The target was the tetracycline repressor TetR C-terminal domain-containing protein from Micrococcaceae.

Target sequence: MLAGGPAAFARNHRRLLRDHPWAITPLIGRPYPGPDALSIGEAALRILQRAGNTGDPAVAAFSGIVVLNYGWSSFVLAREVAEAATDGGGVRLPPAPAPPEFPLTAAVSGPMNRYGSEGHNELTLKQLLAGIEADSRHLTR

Starting minibinder sequence: MSRKEKKKKLEKAFKNLDNNYDAIEEEYKKLQEFFKSGSDPESEELFDMFLDKFMKVMFDVLFEE

Structure prediction before any mutation:
């Protein structure tokens, strides 16, 4: 597996949004092709092509990675803005236990408290990448 | 603010993008204040050009091994 493949792009994109959280909102609202943005799209599609994805699967993989990172980074940004306004600890607060009417929710209260964490972001990314790899195996061989 | 003044601010922001990543957020905030009085199509186009140049500057980060 190439070290610079889709996983590296996805993690680099996540890092870029974390280093430049101001960019999340304007970039989500402006999915337009400019000459420089086309260069990024071309390079990302080339990475996906080398991994065995072309056509609709490649576009789905590219857009899925980008949308996943925007979504998680938006949650993190919203929590950081709320934290800055309160001068308190992190936005991450222990949830109250779910009422007994919601046993599945109660069973995952711990994982739900970690929602938006780096660990869950990485887990969802790994799940997406596994799906992308499954598609590339079907198309490549 | 006139189109000439808007263009001058954008050109300065582009120069800073190449030389000072820490200033990028500050330049964006200045552009947001500039757009605050109501977006018009010209201001949106200039802002799109700024964001496209930001993505060009970040190309190496996106495809770093």
């Amino acid at each position: 597996m190439l070290a610079g493949g889709p996983a590296a792009f996805a993690r680099n994109h996540r890092r870029l949004l974390r280093d430049h959280p101001w960019a999340i909102t304007p970039l989500i609202g402006r999915p337009y092709p400019g000459p420089d943005a086309l260069s990024i799209g071309e390079a990302a599609l080339r990475i996906l092509q080398r991994a065995g994805n072309t056509g609709d699967p490649a576009v789905a993989a590219f857009s899925g990675i980008v949308v996943l990172n925007y979504g998680w980074s938006s949650f993190v940004l919203a929590r950081e803005v709320a934290e800055a306004a309160t001068d308190g600890g992190g936005v991450r607060l222990p949830p109250a236990p779910a009422p007994p009417e919601f046993p599945l929710t109660a069973a995952v209260s711990g994982p739900m408290n970690r929602y938006g964490s780096e660990g869950h972001n990485e887990l969802t990314l790994k799940q997406l990448l596994a799906g992308i790899e499954a598609d590339s195996r079907h198309l490549t061989r | 603010m006139s189109r000439k003044e808007k263009k001058k601010k954008l050109e300065k922001a582009f120069k800073n993008l190449d030389n000072n990543y820490d200033a990028i957020e500050e330049e964006y905030k200045k552009l947001q204040e500039f757009f605050k009085s109501g977006s018009d199509p010209e201001s949106e186009e200039l802002f799109d050009m700024f964001l496209d140049k930001f993505m060009k500057v970040m190309f190496d980060v996106l495809f770093e091994e």

Nothing was measured in a lab: every structure and every outcome here came from computational prediction.

## Variant 1: position 25

Binder Glu25, in helix 2, lay against target Trp22 and was changed to Ile. The variant's predicted affinity sank below that of the starting design, which remained the running best. The binder could no longer be placed reliably on the target. Possibly a nonpolar, β-branched side chain was a poor substitute for a flexible carboxylate beside the indole.

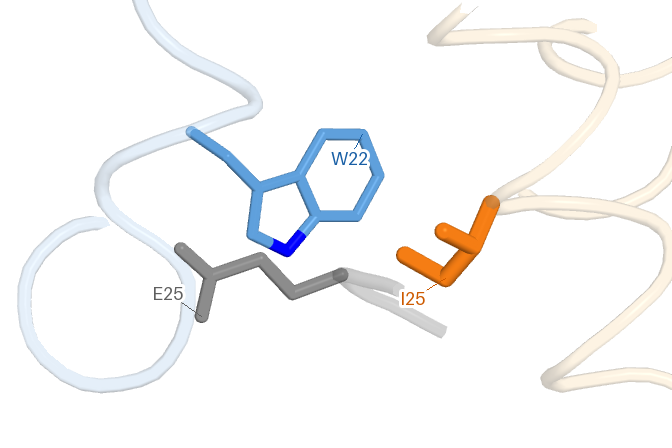
Glu25 to Ile beside target Trp22, overlaid on the earlier pose, with the old side chain gray, the new one orange and the target blue. Dashes in these pictures mark polar contacts in a single prediction; the description keeps to bonds found in a majority of the models.

## Variant 2: position 59

Binder Phe59, in helix 3, touched target Ile40 and was changed to Tyr. Benchmarked against the running best, this variant ranked higher for predicted binding and was carried forward. Tyr59 kept target Ile40 and added Ser39 and Ala43, while binder Asp48, Leu51 and Asp52 met target Pro33. The hydroxyl probably extended the ring's reach along the target helix without sacrificing hydrophobic packing.

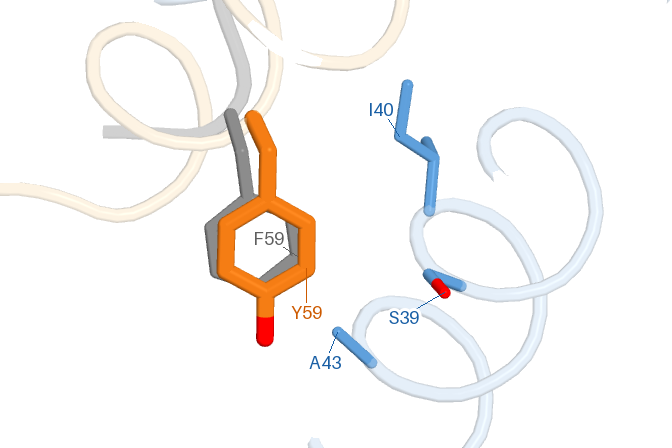
Phe59 to Tyr with target Ser39, Ile40 and Ala43.

## Variant 3: position 25

Binder Glu25, which now hydrogen-bonded to target Trp22 as well as touching it, was changed to Gln. In the prediction, this left the binder holding the target far less tightly, and it was dropped. No trustworthy binding arrangement emerged. Gln has nearly the shape of Glu, so the charged carboxylate may have mattered as a stronger acceptor for the indole NH.

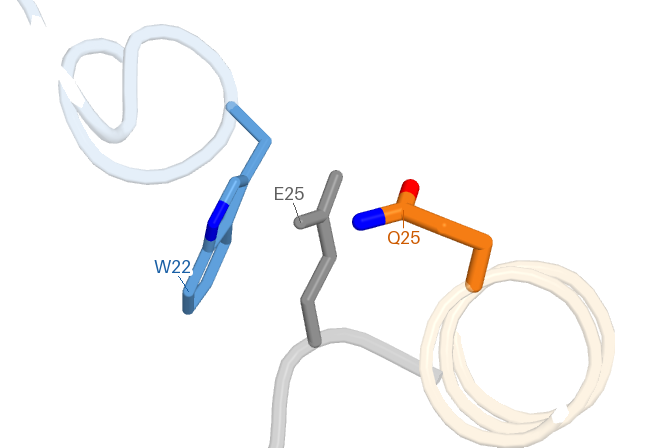
Glu25 to Gln beside target Trp22, overlaid on the earlier pose.

## Variant 4: position 52

Binder Asp52, in helix 3, was changed to Glu. It had touched target Pro33, Gly34 and Asp36 and hydrogen-bonded to the backbone of Gly34, Asp36 and Ala37, despite Asp36's like charge. The variant showed reduced predicted binding and was set aside. Its placement was uncertain. In this background, the extra methylene may have pushed the carboxylate out of register with the start of the target helix.

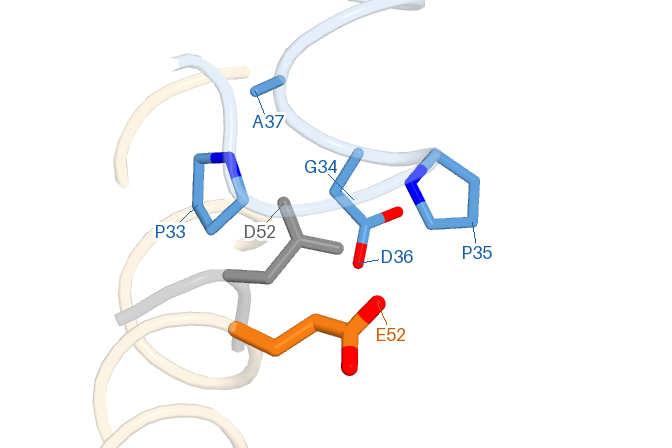
Asp52 to Glu with target Pro33 through Ala37.

## Variant 5: position 54

Binder Phe54, in helix 3, sat among target His20, Trp22, Ala23 and Leu27 and was changed to Tyr. The modelled interaction suffered, so Phe stayed. Tyr54 reached only target Trp22 and Ala23, and binder Met55, Met58 and Val61 lost target Pro33, Leu27 and Leu16, respectively. This largely nonpolar patch probably accommodated the longer, more polar side chain poorly.

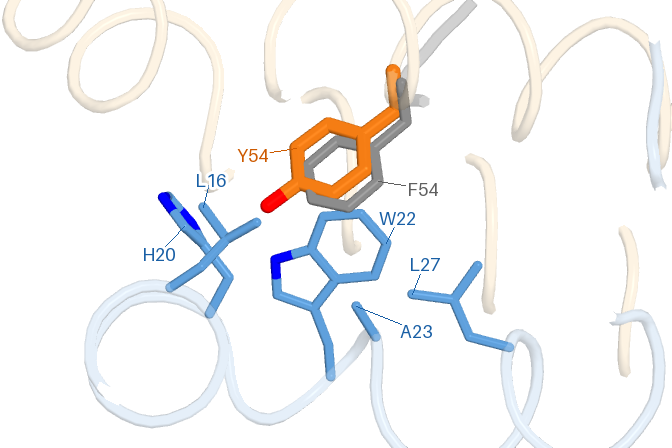
Phe54 to Tyr with target Leu16, His20, Trp22, Ala23 and Leu27.

## Variant 6: position 55

Binder Met55, in helix 3, spanned target Leu27, Pro33, Asp36, Ala37 and Ile40 and was changed to Gly. The variant's expected affinity fell below the running best, and Met was retained. No dependable complex was obtained. Gly likely left a hole in the interface and may also have loosened the helix.

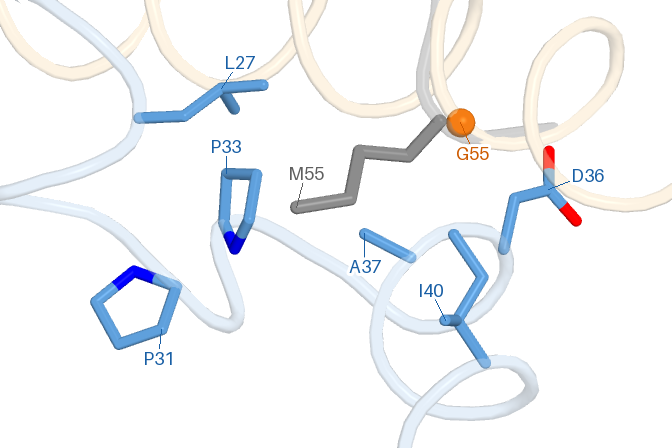
Met55 to Gly with target Leu27, Pro31, Pro33, Asp36, Ala37 and Ile40.

## Variant 7: positions 54 and 63

Binder Phe54 to Asn was combined with Phe63 to Gly. Phe54 had touched target His20, Trp22, Ala23 and Leu27, while Phe63, ending helix 3, had touched target Phe9, Ile40, Ala43, Ala44 and Ile47. Against the running best, the variant ranked far lower for predicted binding and was discarded. Its docking was unresolved. Stripping rings from two hydrophobic patches was the likely cause, though neither substitution was isolated.

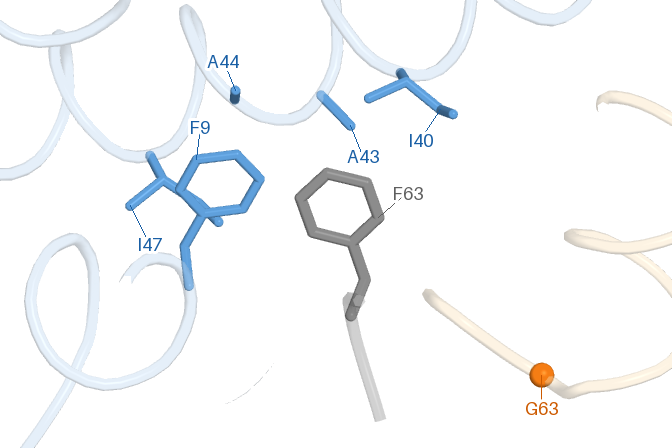
Phe63 to Gly, overlaid on the earlier pose, with target Phe9, Ile40, Ala43, Ala44 and Ile47.

## Variant 8: positions 52 and 54

Binder Asp52 to Glu was paired with Phe54 to Leu. Asp52 had bonded to the backbone of target Gly34, Asp36 and Ala37, and Phe54 had occupied the patch around target Trp22. The pair was predicted to leave the binder gripping more tightly, and both were kept.

Glu52 touched target Gly34, Pro35 and Asp36, keeping a backbone hydrogen bond only to Asp36, and Leu54 touched target Trp22 and Leu27. Binder Phe47 and Phe50 gained target Pro26, with Phe50 also reaching Trp22. Binder Asp48 and Leu51 lost target Pro33, and Asp48 stopped packing against target Arg30. Since Glu52 alone had been unfavorable, the smaller Leu54 perhaps let the helix settle in a way that accommodated it.

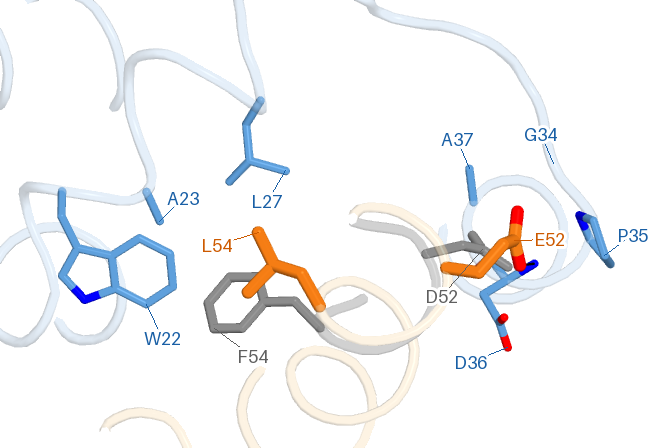
Asp52 to Glu and Phe54 to Leu with target Trp22, Ala23, Leu27 and Gly34 through Ala37.

## Variant 9: positions 48 and 54

Binder Asp48 to Asn came with Leu54 to Trp, both in helix 3. Asp48 had formed a salt bridge with target Arg30, and Leu54 had touched target Trp22 and Leu27. The variant showed greatly reduced computed binding and was dropped. It could not be positioned with confidence. The lost charge pair, crowding by the bulky indole, or both could have been responsible.

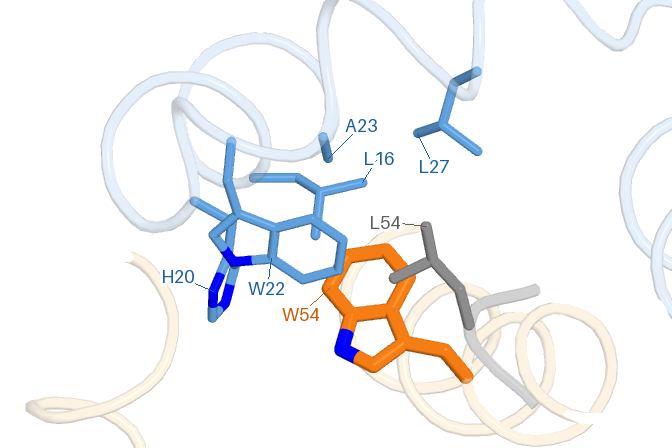
Leu54 to Trp with target Leu16, His20, Trp22, Ala23 and Leu27.

## Variant 10: positions 23 and 28

In binder helix 2, Ala23 to Ser accompanied Tyr28 to Trp. Binder Ala23 had no consistent target contact, whereas Tyr28 rested on target Trp22 and Pro26. The modelled interaction benefited, making this the running best. Trp28 kept both partners and added target Thr25, while Ser23 remained unengaged. Binder Glu44 lost a salt bridge to target Arg30, and binder Phe50 lost target Trp22. The broader ring was a plausible contributor, but it was not tested alone.

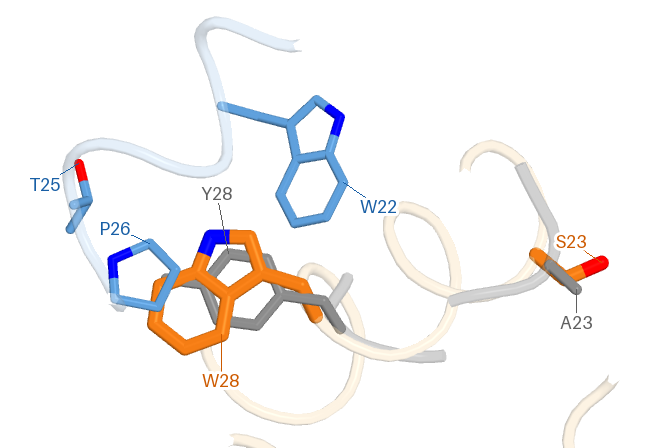
Tyr28 to Trp and Ala23 to Ser with target Trp22, Thr25 and Pro26.

## Variant 11: position 61

Binder Val61, late in helix 3, was changed to Thr. It had touched target Leu16 and hydrogen-bonded through its backbone to target Asn12. The variant's predicted affinity rose above the running best, and Thr was adopted. Thr61 kept Leu16 but lost the Asn12 bond, while binder Tyr21 gained target Trp22. A polar side chain of similar shape may have suited the interface edge, though the contacts offered no clear explanation.

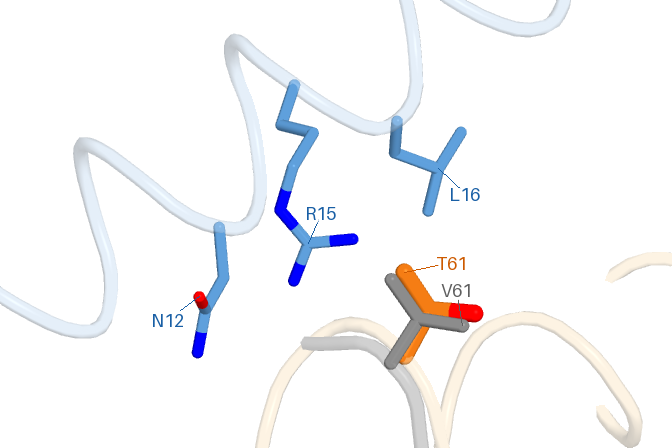
Val61 to Thr with target Asn12, Arg15 and Leu16.

## Variant 12: positions 11 and 37

Binder Glu11 to Lys, in helix 1, was combined with Ser37 to Gln, in helix 2. Neither original residue touched the target consistently. Compared with the running best, the variant ranked about equally for predicted binding and was not adopted. The new residues made no lasting contact either, which probably explained the result, although binder Lys56 lost target Asp36.

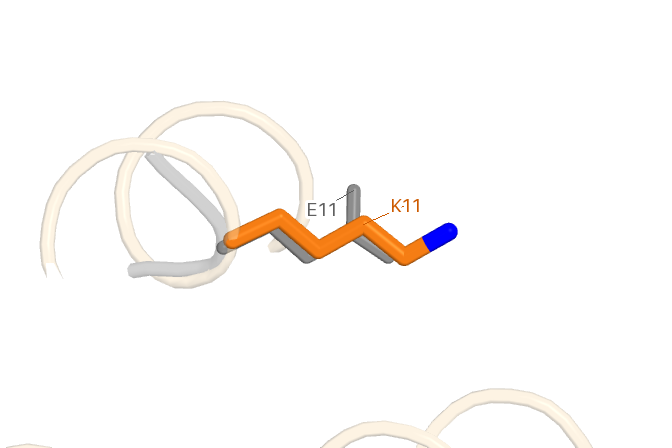
Glu11 to Lys, with no target residue near enough to draw.

## Variant 13: positions 28 and 61

Binder Trp28 to Phe was paired with Thr61 to Val. Trp28 had covered target Trp22, Thr25 and Pro26, and Thr61 had touched target Leu16. As modelled, the pair left the binder bound far less tightly, and neither was kept. Phe28 missed Thr25, Val61 still touched Leu16, and binder Glu44 lost its backbone hydrogen bond to target Arg30. The reversal at 61 undid an earlier gain, and the smaller ring may have added to the cost.

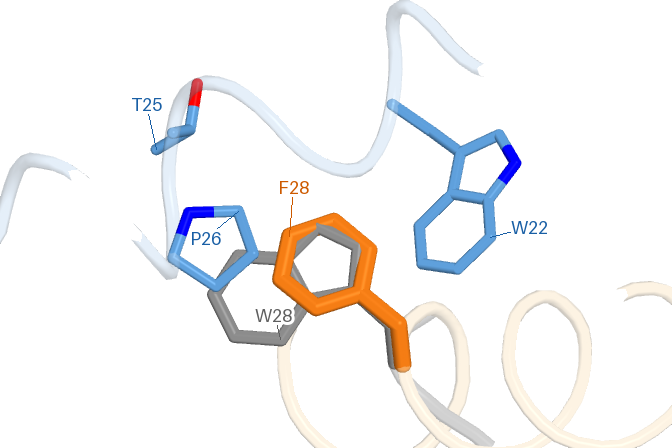
Trp28 to Phe with target Trp22, Thr25 and Pro26.

## Variant 14: positions 28 and 52

Binder Trp28 to Tyr and Glu52 to Asp restored two starting residues. Trp28 had covered target Trp22, Thr25 and Pro26, while Glu52 now hydrogen-bonded to target Tyr32 and touched it, Pro35 and Asp36. The variant showed sharply reduced predicted binding, so the running best stood.

The binder shifted on the target, and Tyr28 missed Thr25. Asp52 regained its earlier backbone bonds and formed a salt bridge with target Arg30, but lacked the Tyr32 contact. Although some packing appeared elsewhere, target Trp22 lost its contact with binder Tyr21 and its hydrogen bond to binder Glu25. Local bonds at 52 apparently could not offset the wider rearrangement, which could not be assigned to either substitution alone.

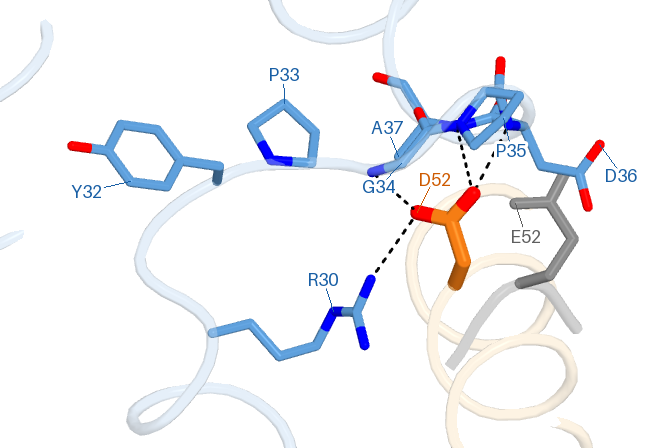
Glu52 to Asp with target Arg30 and Tyr32 through Ala37.

## Variant 15: position 62

Binder Leu62, in helix 3, was changed to Ile. It had nestled among target Phe9, His13, Leu16 and Ile40, with its backbone bonded to Asn12. The computed interaction suffered, and Leu stayed. Ile62 kept all but Ile40. Binder Glu44 and Glu64 lost backbone bonds to target Arg30 and Asn12, respectively, while binder Tyr21 gained target Leu16. Branching nearer the backbone probably reduced the side chain's reach across the pocket.

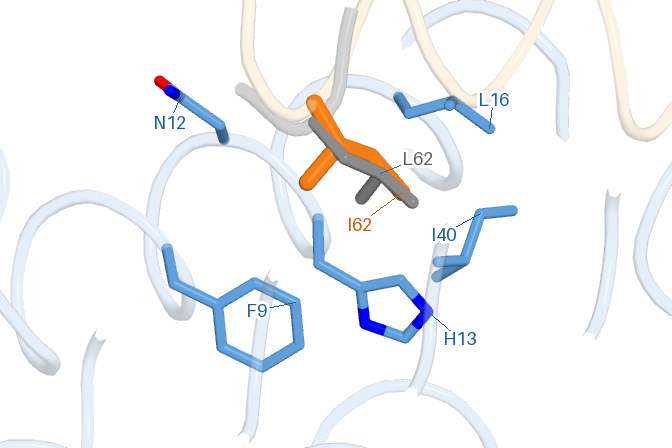
Leu62 to Ile with target Phe9, Asn12, His13, Leu16 and Ile40.

## Variant 16: position 25

Binder Glu25, still touching and hydrogen-bonded to target Trp22, was changed to Gln in the updated background. The variant's predicted affinity sank far below the running best, and Glu was retained. Again no reliable placement emerged, supporting the inference that this position needed the carboxylate.

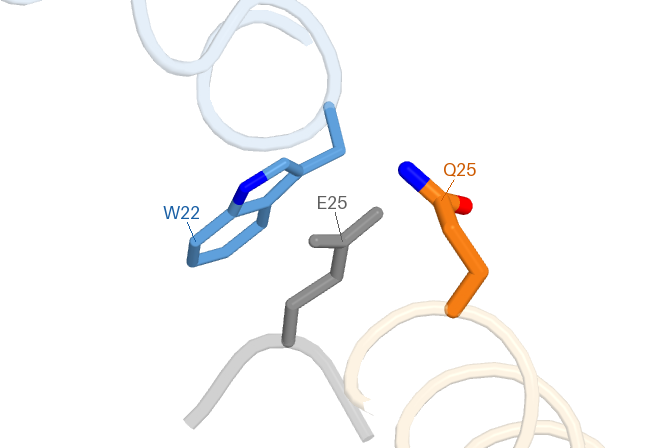
Glu25 to Gln, superimposed on the earlier pose, with target Trp22.

## The overall best

Variant 11 was the overall best, carrying Ala23 to Ser, Tyr28 to Trp, Asp52 to Glu, Phe54 to Leu, Phe59 to Tyr and Val61 to Thr. It ranked far above the start for predicted binding, with a confidently modelled interface.

Final sequence: MSRKEKKKKLEKAFKNLDNNYDSIEEEWKKLQEFFKSGSDPESEELFDMFLEKLMKVMYDTLFEE

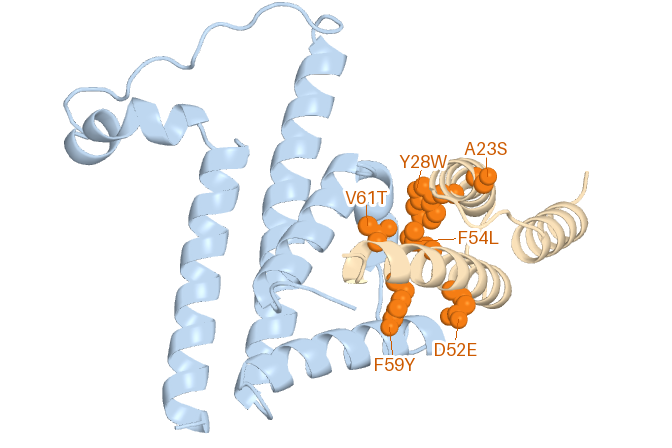
The final complex, with the target pale blue, the binder pale orange and side chains differing from the start as orange spheres.

## What this target wants

The predictions favored a hydrophobic face on binder helix 3, with Leu54, Met55, Tyr59, Leu62 and Phe63 covering the target's surface around Phe9, Leu16, Trp22, Leu27 and Ile40. On helix 2, they favored Glu25 bonding to target Trp22, and Trp28 spanning Trp22, Thr25 and Pro26, although position 28 was never changed alone. Thr was preferred to Val at binder position 61. Glu52 was favored only in designs with Leu54, and Asp48 offered a charge partner for target Arg30, though its share was not isolated.

The predictions argued against Gln or Ile at binder position 25, Tyr at 54, Gly at 55 and Ile at 62. Asn or Trp at 54, Gly at 63, Asn at 48 and smaller rings at 28 also looked best avoided, on the weaker evidence of paired substitutions.